# Reading a Nanobody Interface Through Its Mutants

The target is a HEPN domain-containing protein from Enterobacterales, possibly a single domain of it.

Target sequence: MMPVTADDFLKSALSFEDCRHEMTLRNRVSRAYYGAYLLARDVQIASKIKAPNGRGGVHAQLIDYYRQEMNPEMGSVSQREIAGLLSMAKVLRTKADYKLNILIPASDGSTAVRCAQDVHLIIKNHG

Starting nanobody, numbered sequentially along the chain: DVQLVESGGGLVQPGGSLRLSCAASESTFSRFSRAWYRQGPGEQRELVAVIFLSGSTNYADSVKGRFTISRDNAKNMVYLLMSNLRPEDTAVYYCNRLNNGPWGQGTQVTVSS

In silico complex, binder last:
Amino acid sequence: MMPVTADDFLKSALSFEDCRHEMTLRNRVSRAYYGAYLLARDVQIASKIKAPNGRGGVHAQLIDYYRQEMNPEMGSVSQREIAGLLSMAKVLRTKADYKLNILIPASDGSTAVRCAQDVHLIIKNHG
Amino acid sequence: DVQLVESGGGLVQPGGSLRLSCAASESTFSRFSRAWYRQGPGEQRELVAVIFLSGSTNYADSVKGRFTISRDNAKNMVYLLMSNLRPEDTAVYYCNRLNNGPWGQGTQVTVSS
């Protein structure tokens, strides 16, 4: 039994009540992204197939795993959709976590959450 | 084999409207979420609008209420209806599968008085 799961990260993102505060919004984006990323990583680990060894770090490598449709137990279209959802949410997370000199748009929160919800839905339905 | 061809751009006065179109050659077009991005002079490409597989949509704050993304799965088309255009909407507009896959040439939108 693990202390937390990818679901808990997504639940945390959904629990933020007032995203007009900048750090609340940034936390929603970051937690939503990691909720999606960690679940997708759990699936890749369970497949026993390593993500491609490319540049861009472990996030980009996981996205490439899905972009290249490397999981034989998951449909081609589902994997490519997961890659897109992760890619979009990763851009939003990078802004929320690292761009200290800007205000991030409120729409980033809702977009990141929807991306994460769709990753979770695809995995639960095909997984 | 996937080709994305954007069209519908042009020169328009402030307050005007344009409808951008994106044709995709994929047989599984309806199985993917789609998005419009734009890139202004000297700027990074930014998300403008997304239509998710469920049909739900999200928009950049700067365009919300003025732009509408839609899709026609029978024709393998994605559209961006742009209303009340402003000079800051000037950019090359691209459609893509959620920042994932090859980018087309884009279509130029210029809003100038």
């Amino acid at each position: 039994m693990m202390p937390v799961t990818a679901d808990d990260f997504l639940k945390s993102a959904l629990s933020f009540e007032d995203c007009r505060h900048e750090m609340t919004l940034r936390n929603r984006v970051s937690r939503a992204y990691y909720g999606a990323y960690l679940l997708a990583r759990d699936v890749q680990i369970a497949s026993k197939i390593k993500a491609p060894n490319g540049r861009g770090g472990v996030h980009a490598q996981l996205i490439d795993y899905y972009r290249q449709e490397m999981n034989p137990e998951m449909g081609s279209v589902s994997q490519r959709e997961i890659a897109g959802l992760l890619s979009m949410a990763k851009v939003l997370r990078t802004k929320a976590d690292y761009k200290l000199n800007i205000l991030i748009p409120a729409s980033d929160g809702s977009t990141a959450v929807r991306c994460a919800q769709d990753v979770h839905l695809i995995i639960k339905n095909h997984g | 084999d996937v080709q994305l061809v954007e069209s519908g751009g042009g020169l328009v006065q402030p307050g005007g409207s344009l409808r951008l179109s994106c044709a995709a050659s994929e047989s599984t077009f309806s199985r993917f979420s789609r998005a419009w991005y734009r890139q202004g002079p000297g700027e990074q490409r930014e998300l403008v609008a997304v239509i998710f597989l469920s049909g739900s949509t999200n928009y950049a704050d700067s365009v919300k209420g003025r732009f509408t993304i839609s899709r026609d799965n029978a024709k393998n088309m994605v559209y961006l209806l742009m209303s009340n255009l402003r000079p800051e909407d000037t950019a090359v507009y691209y459609c893509n599968r959620l920042n994932n896959g090859p980018w087309g040439q884009g279509t130029q939108v210029t809003v100038s008085s």

All structures and binding changes here are computed predictions, not experimental observations.

## 1. N58Q and L98F

In the starting binder, our first parent, Asn58 of CDR2 hydrogen-bonds to the target's Ser110 and Thr111. Leu98 of CDR3 rests against the target's Gly84, Leu85 and Met88.

If N58Q and L98F are introduced, the predicted verdict for binding is severe impairment. The mutant cannot be placed reliably, so we have no new contacts to read. Glutamine may overshoot the hydrogen-bond partners, or phenylalanine may crowd the helix. We keep the parent.

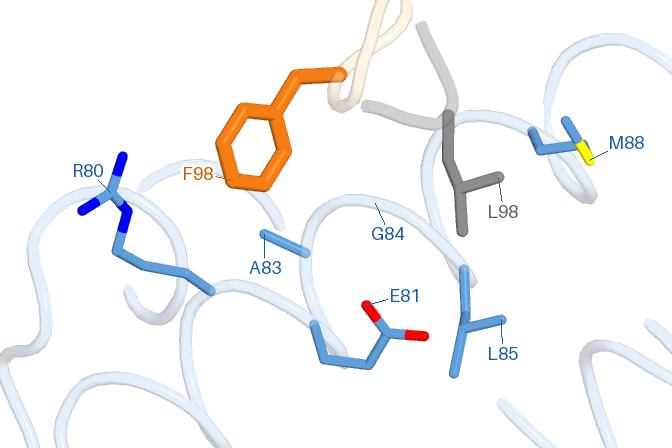
L98F overlaid on the parent's pose near the target's Gly84, Leu85 and Met88, with the old side chain gray, the new one orange and target residues blue. Throughout, dashed lines are the polar contacts of just the one model drawn; the description keeps to bonds found in a majority of the models.

## 2. F52P and N58E

Both mutations fall in CDR2. Phe52 covers the target's Leu85, Arg114 and Cys115, while Asn58 bonds to its Ser110 and Thr111.

Here's my read on F52P with N58E: probably a large loss in predicted affinity. No dependable pose emerges. Proline removes the aromatic surface and constrains the backbone, and glutamate's side chain cannot donate hydrogen bonds as an amide does. Either could be responsible, and the parent stays.

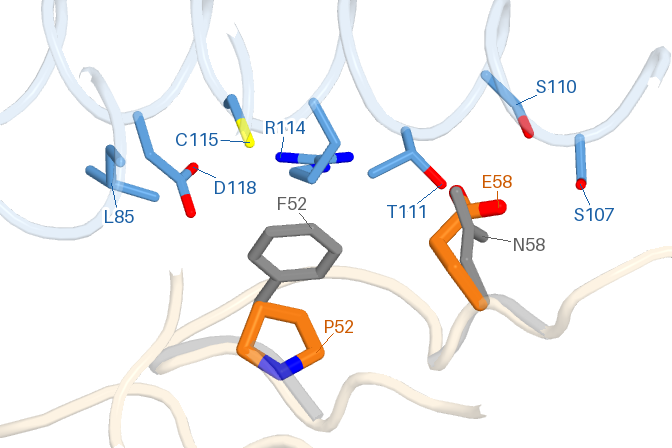
F52P and N58E overlaid on the parent's pose, with the target's Leu85, Ser110, Thr111, Arg114 and Cys115.

## 3. F32Y and S33M

In CDR1, Phe32 lies against the target's Val77, Arg80 and Glu81. Ser33 hydrogen-bonds to that same Glu81 through both backbone and side chain.

For F32Y with S33M, the computed call is much worse. The binder shifts: Tyr32 touches Arg80 and Glu81 but not Val77, and Met33 finds no stable partner. Binder Thr28 and Val50 also lose the target's Val77 and Met88, respectively. Losing the serine's bonds is a plausible cause, though this pair cannot establish it. Neither mutation is kept.

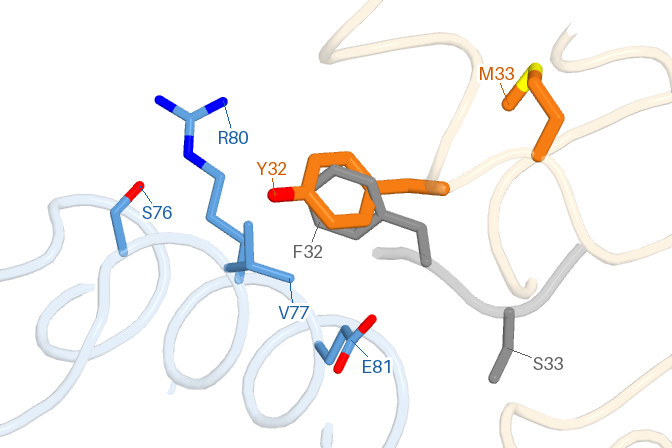
F32Y and S33M, with the parent overlaid on the mutant's pose, near the target's Val77, Arg80 and Glu81.

## 4. T28N and N99D

Thr28 of CDR1 touches the target's Val77, and Asn99 of CDR3 hydrogen-bonds to the target's Ser87.

Provided T28N and N99D are present, the binder's hold is predicted to tighten. Asn28 still touches Val77. Asp99 trades Ser87 for a salt bridge with the target's Arg80 and a backbone hydrogen bond to its Arg67. Some contacts lapse, including binder Phe32 with Glu81, Val50 with Met88, and Asn100's bond to Arg67.

An acid suits this arginine-bearing patch, but the two mutations arrive together and neither can claim the gain. This mutant becomes the parent.

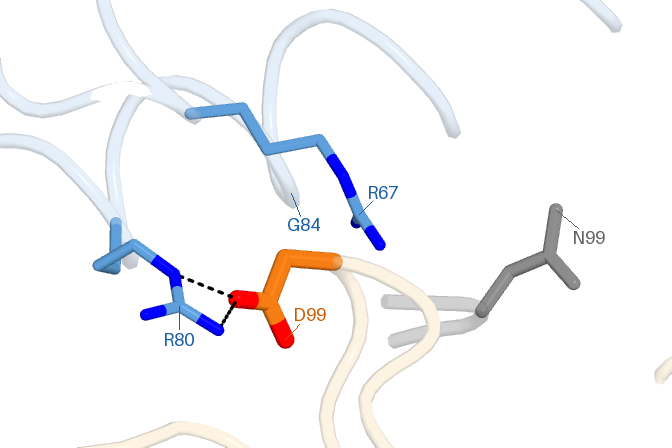
N99D, with the preceding parent overlaid on the mutant's pose, near the target's Arg67, Arg80 and Gly84.

## 5. S33N and N58Q

This mutant alters two polar sites: Ser33, bonded to the target's Glu81, and Asn58, bonded to the target's Ser110 and Thr111.

Its predicted classification is strongly affinity-reducing, and its placement is uncertain. Both replacements can form hydrogen bonds, but both are larger. Such bonds depend on distance and angle, so staying polar may not be enough. We retain the parent.

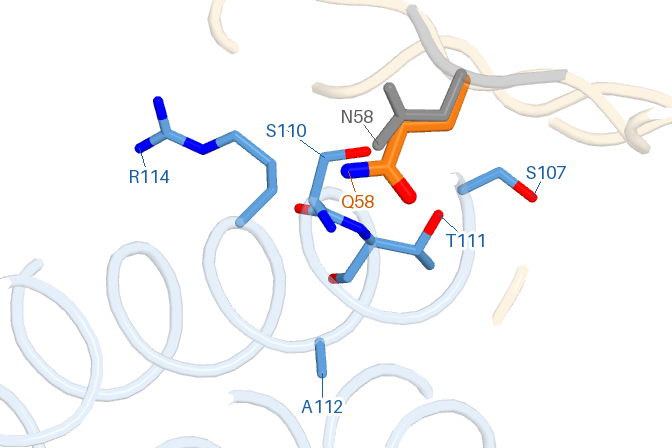
N58Q overlaid on the parent's pose, near the target's Ser110, Thr111 and Arg114.

## 6. S33W

Here Ser33, the partner of the target's Glu81, is changed alone.

If S33W is introduced, the computed verdict is severe impairment. Trp33 makes no lasting contact, and binder Asn28 leaves Val77. Binder Phe32 regains Glu81, and Leu53 reaches the target's Asp118 and Ile122, yet these additions do not compensate.

A single mutation lets us assign the loss to position 33. The likely reason is that a bulky ring cannot reproduce a small hydroxyl's fit against the carboxylate. The parent is unchanged.

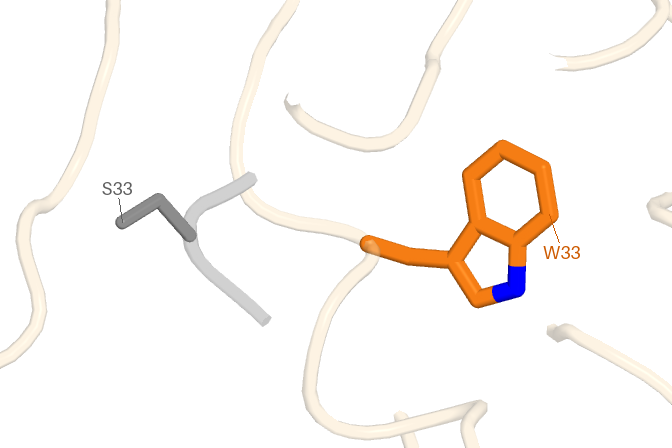
S33W, with the parent overlaid on the mutant's pose and no target residue near enough to draw.

## 7. N100D

In the current parent, Asn100 of CDR3 only grazes the target's Arg67.

My read on N100D is probably no real difference in predicted affinity. Asp100 forms no persistent contact. An acid near an arginine looks attractive, but the side chains apparently never settle into a pair. We keep Asn100.

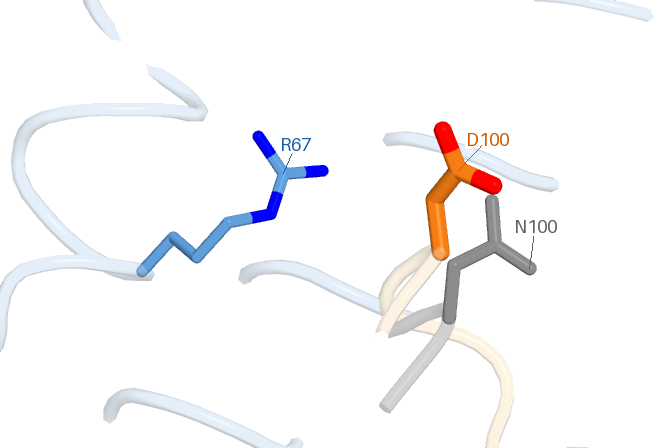
N100D beside the target's Arg67.

## 8. S33Q and Y59M

Ser33 bonds to the target's Glu81, while Tyr59 of CDR2 uses its backbone to bond to the target's Ser107.

For S33Q with Y59M, the predicted call is far worse, with no trustworthy pose. A backbone bond can in principle survive a side-chain swap, so suspicion falls on the enlarged residue 33. Tyr59 might also support the binder's fold, however. Both mutations are dropped.

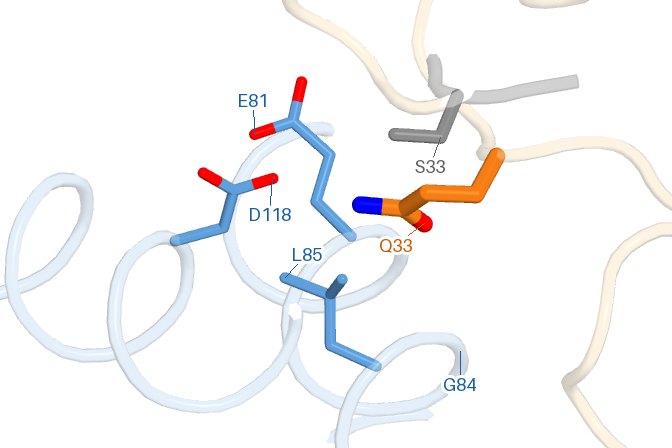
S33Q near the target's Glu81, Gly84, Leu85 and Asp118.

## 9. S33R and L98F

These mutations replace Ser33, at the target's Glu81, and Leu98, which lies over the target's Gly84, Leu85 and Met88.

Provided both are present, the binder's hold is expected to loosen sharply. The complex has no well-defined arrangement. Arginine complements glutamate in charge, but is probably too long for a site where the backbone already reaches its partner. Phe98 may add crowding. The parent stays.

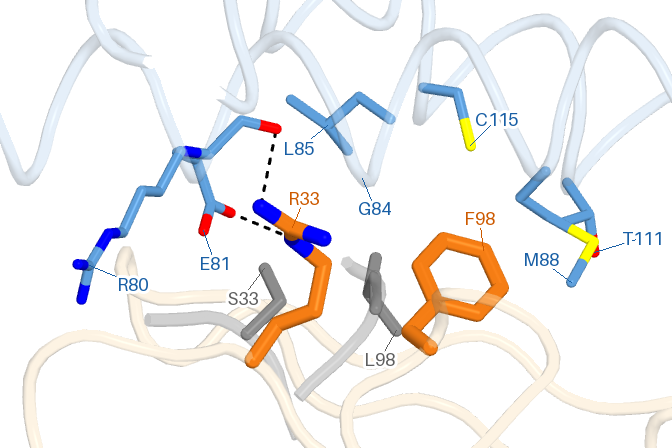
S33R and L98F near the target's Arg80, Glu81, Gly84, Leu85 and Met88.

## 10. S33L and N58K

Again the original residues are Ser33, bonded to the target's Glu81, and Asn58, bonded to its Ser110 and Thr111.

The computed classification for this mutant is strongly affinity-reducing, and no reliable pose is found. Leucine has no hydroxyl to offer Glu81. Lysine is long and brings positive charge near the target's Arg114. We cannot separate these possible costs, and we keep neither mutation.

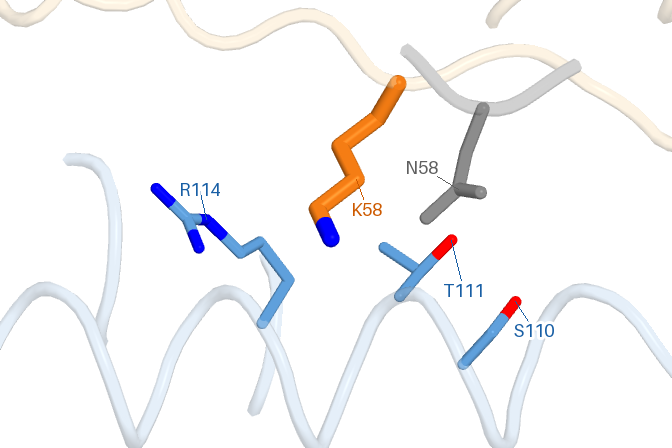
N58K near the target's Ser110, Thr111 and Arg114.

## 11. R31W and L98M

Arg31 of CDR1 touches the target's Val77, and Leu98 contacts its Gly84, Leu85 and Met88.

If R31W and L98M are introduced, the predicted verdict is major impairment. Trp31 touches Val77 and Arg80, but binder Asn28 and Phe32 both lose Val77. Met98 keeps Gly84 and Met88 while losing Leu85. Binder Ser56 gains a hydrogen bond to the target's Arg114.

Tryptophan may displace its neighbors, and flexible methionine may fill leucine's space less snugly. We stay with the parent.

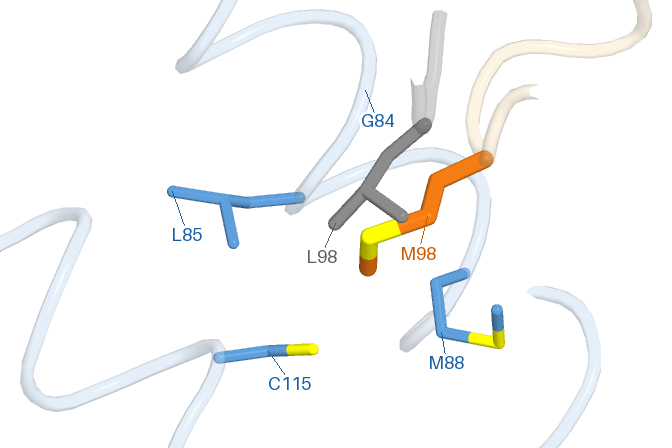
L98M near the target's Gly84, Leu85, Met88 and Cys115.

## 12. L53N

Leu53 of CDR2 rests against the target's Glu81.

Here's my read on L53N: predicted affinity probably stays about the same. Asn53 only brushes Glu81. Since loosening this contact costs so little, leucine presumably contributes little here. The parent keeps Leu53.

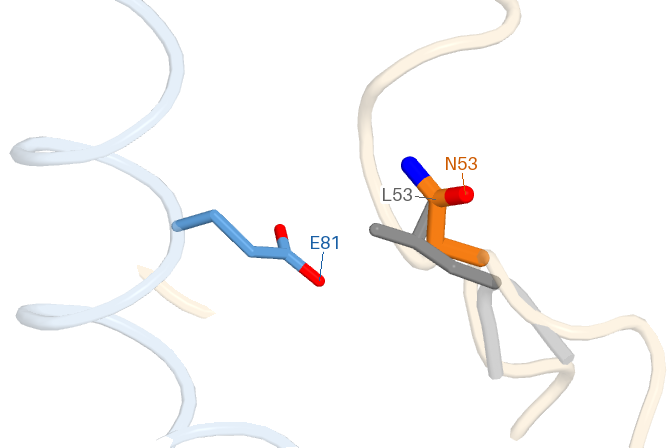
L53N beside the target's Glu81.

## 13. N58T and D99N

Asn58 bonds to the target's Ser110 and Thr111. Asp99, which this mutant returns to its starting identity, engages the target's Arg80 and Arg67.

For N58T with D99N, the computed call is no real difference. Thr58 touches Ser110 and Thr111 and hydrogen-bonds to the latter. Asn99 regains a backbone bond to the target's Ser87, while binder Phe32 and Val50 recover Glu81 and Met88, respectively.

A compact polar residue seems acceptable at 58. The salt bridge also appears dispensable, which cautions us against crediting it for mutant 4, although opposing effects could cancel here. The parent stands.

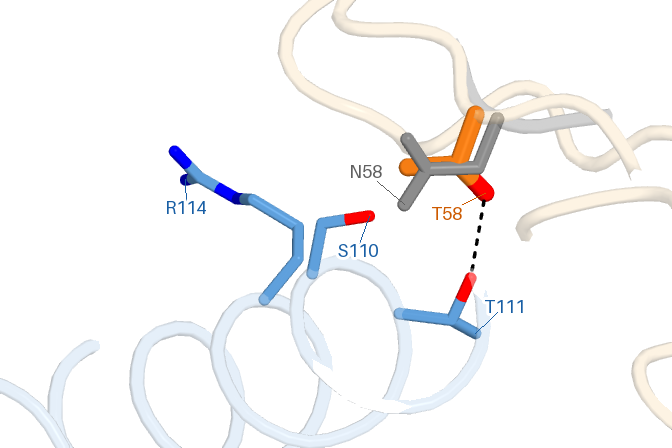
N58T near the target's Ser110, Thr111 and Arg114.

## 14. L53F

We return to Leu53, whose contact is with the target's Glu81.

Provided L53F is present, the modelled hold on the target tightens. Phe53 keeps Glu81 and extends to the target's Asp118, Leu121 and Ile122. Nearby, binder Ser54 gains a hydrogen bond to Asp118, and Ser56 settles against the target's Arg114.

The ring probably buries nonpolar surface that neither leucine nor asparagine covers in this pose. With only one mutation, the credit is clear, and this mutant becomes the parent.

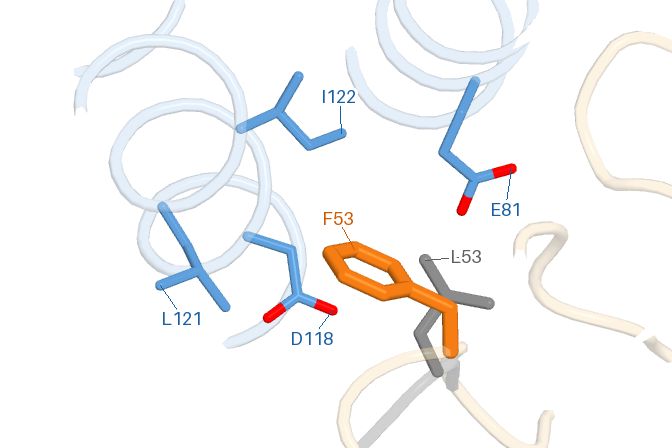
L53F among the target's Glu81, Asp118, Leu121 and Ile122.

## 15. F32L and F52L

Phe32 now touches the target's Val77 and Arg80, and Phe52 covers its Leu85, Arg114 and Cys115.

This mutant's predicted classification is strongly affinity-reducing. Leu32 loses Arg80, and Leu52 loses Leu85. Binder Asn58 gains contact with Thr111 but loses its bond to the Ser110 backbone, and Asp99 no longer rests on Arg80.

Leucine preserves hydrophobicity but not a ring's reach or flat face, which may matter at either site. The parent is retained.

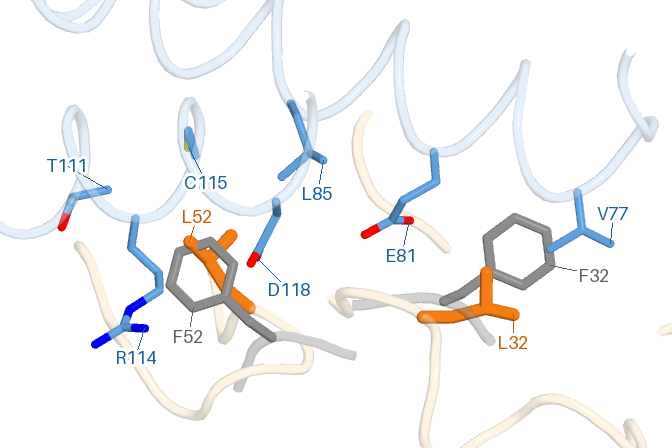
F32L and F52L near the target's Val77, Glu81, Leu85, Arg114 and Cys115.

## 16. F32Y and G101V

Phe32 lies against the target's Val77 and Arg80, whereas Gly101 of CDR3 has no consistent target contact.

If F32Y and G101V are introduced, the predicted verdict is improvement. Tyr32 touches only Val77, and Val101 has no regular partner, so the contacts do not explain the gain. Valine might stiffen the loop, but that is conjecture, and neither mutation is tested alone. Tyrosine's acceptability here does point toward S33M as the problem in mutant 3. Both mutations are carried forward.

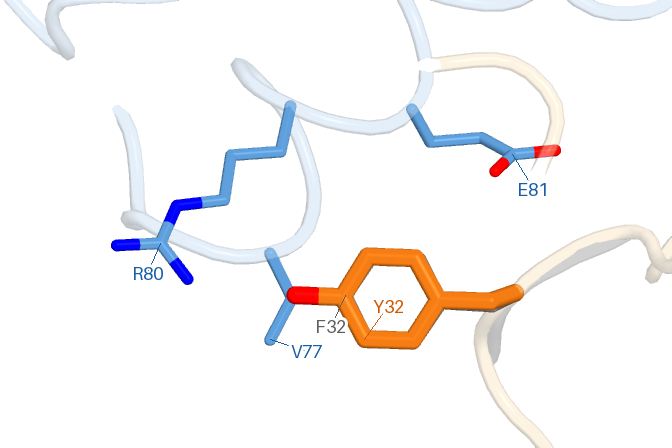
F32Y near the target's Val77, Arg80 and Glu81.

## What this target wants from a binder

The best design is mutant 16, carrying T28N, F32Y, L53F, N99D and G101V. It is predicted to bind far better than the starting nanobody, with a confidently modelled interface.

Final sequence: DVQLVESGGGLVQPGGSLRLSCAASESNFSRYSRAWYRQGPGEQRELVAVIFFSGSTNYADSVKGRFTISRDNAKNMVYLLMSNLRPEDTAVYYCNRLDNVPWGQGTQVTVSS

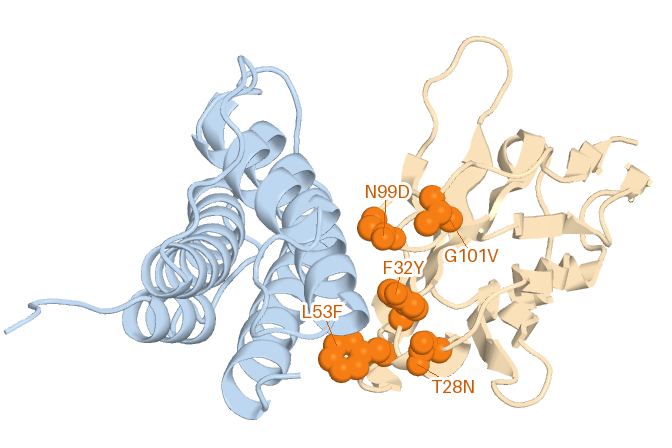
The whole final complex, with the target pale blue, the binder pale orange and side chains that differ from the start shown as orange spheres.

The predictions favor a binder that combines compact polar anchors with well-fitted nonpolar side chains across the target's helices. Keep Ser33 against the target's Glu81: every mutant that enlarges it fares much worse, although only tryptophan is tested alone. At binder position 58, asparagine, or apparently threonine, suits the target's Ser110 and Thr111. Longer residues there appear only in unfavorable double mutants.

The clearest predicted gain is an aromatic ring at binder position 53, reaching the target's Leu121 and Ile122. Phe52 over the target's Leu85, Arg114 and Cys115, Leu98 over its Gly84, Leu85 and Met88, and an aromatic residue 32 beside its Val77 all look worth keeping, though that evidence comes from paired mutations. Framework residues contribute contacts too, but are untested: binder Leu47 meets the target's Met88, and Asp61 bonds to its Ala106 and Ser107.

CDR3 positions 99 and 100 seem to accept either aspartate or asparagine. Avoid relying on charge matching alone, adding bulk at the polar anchors, or shrinking the aromatic residues that span the helices.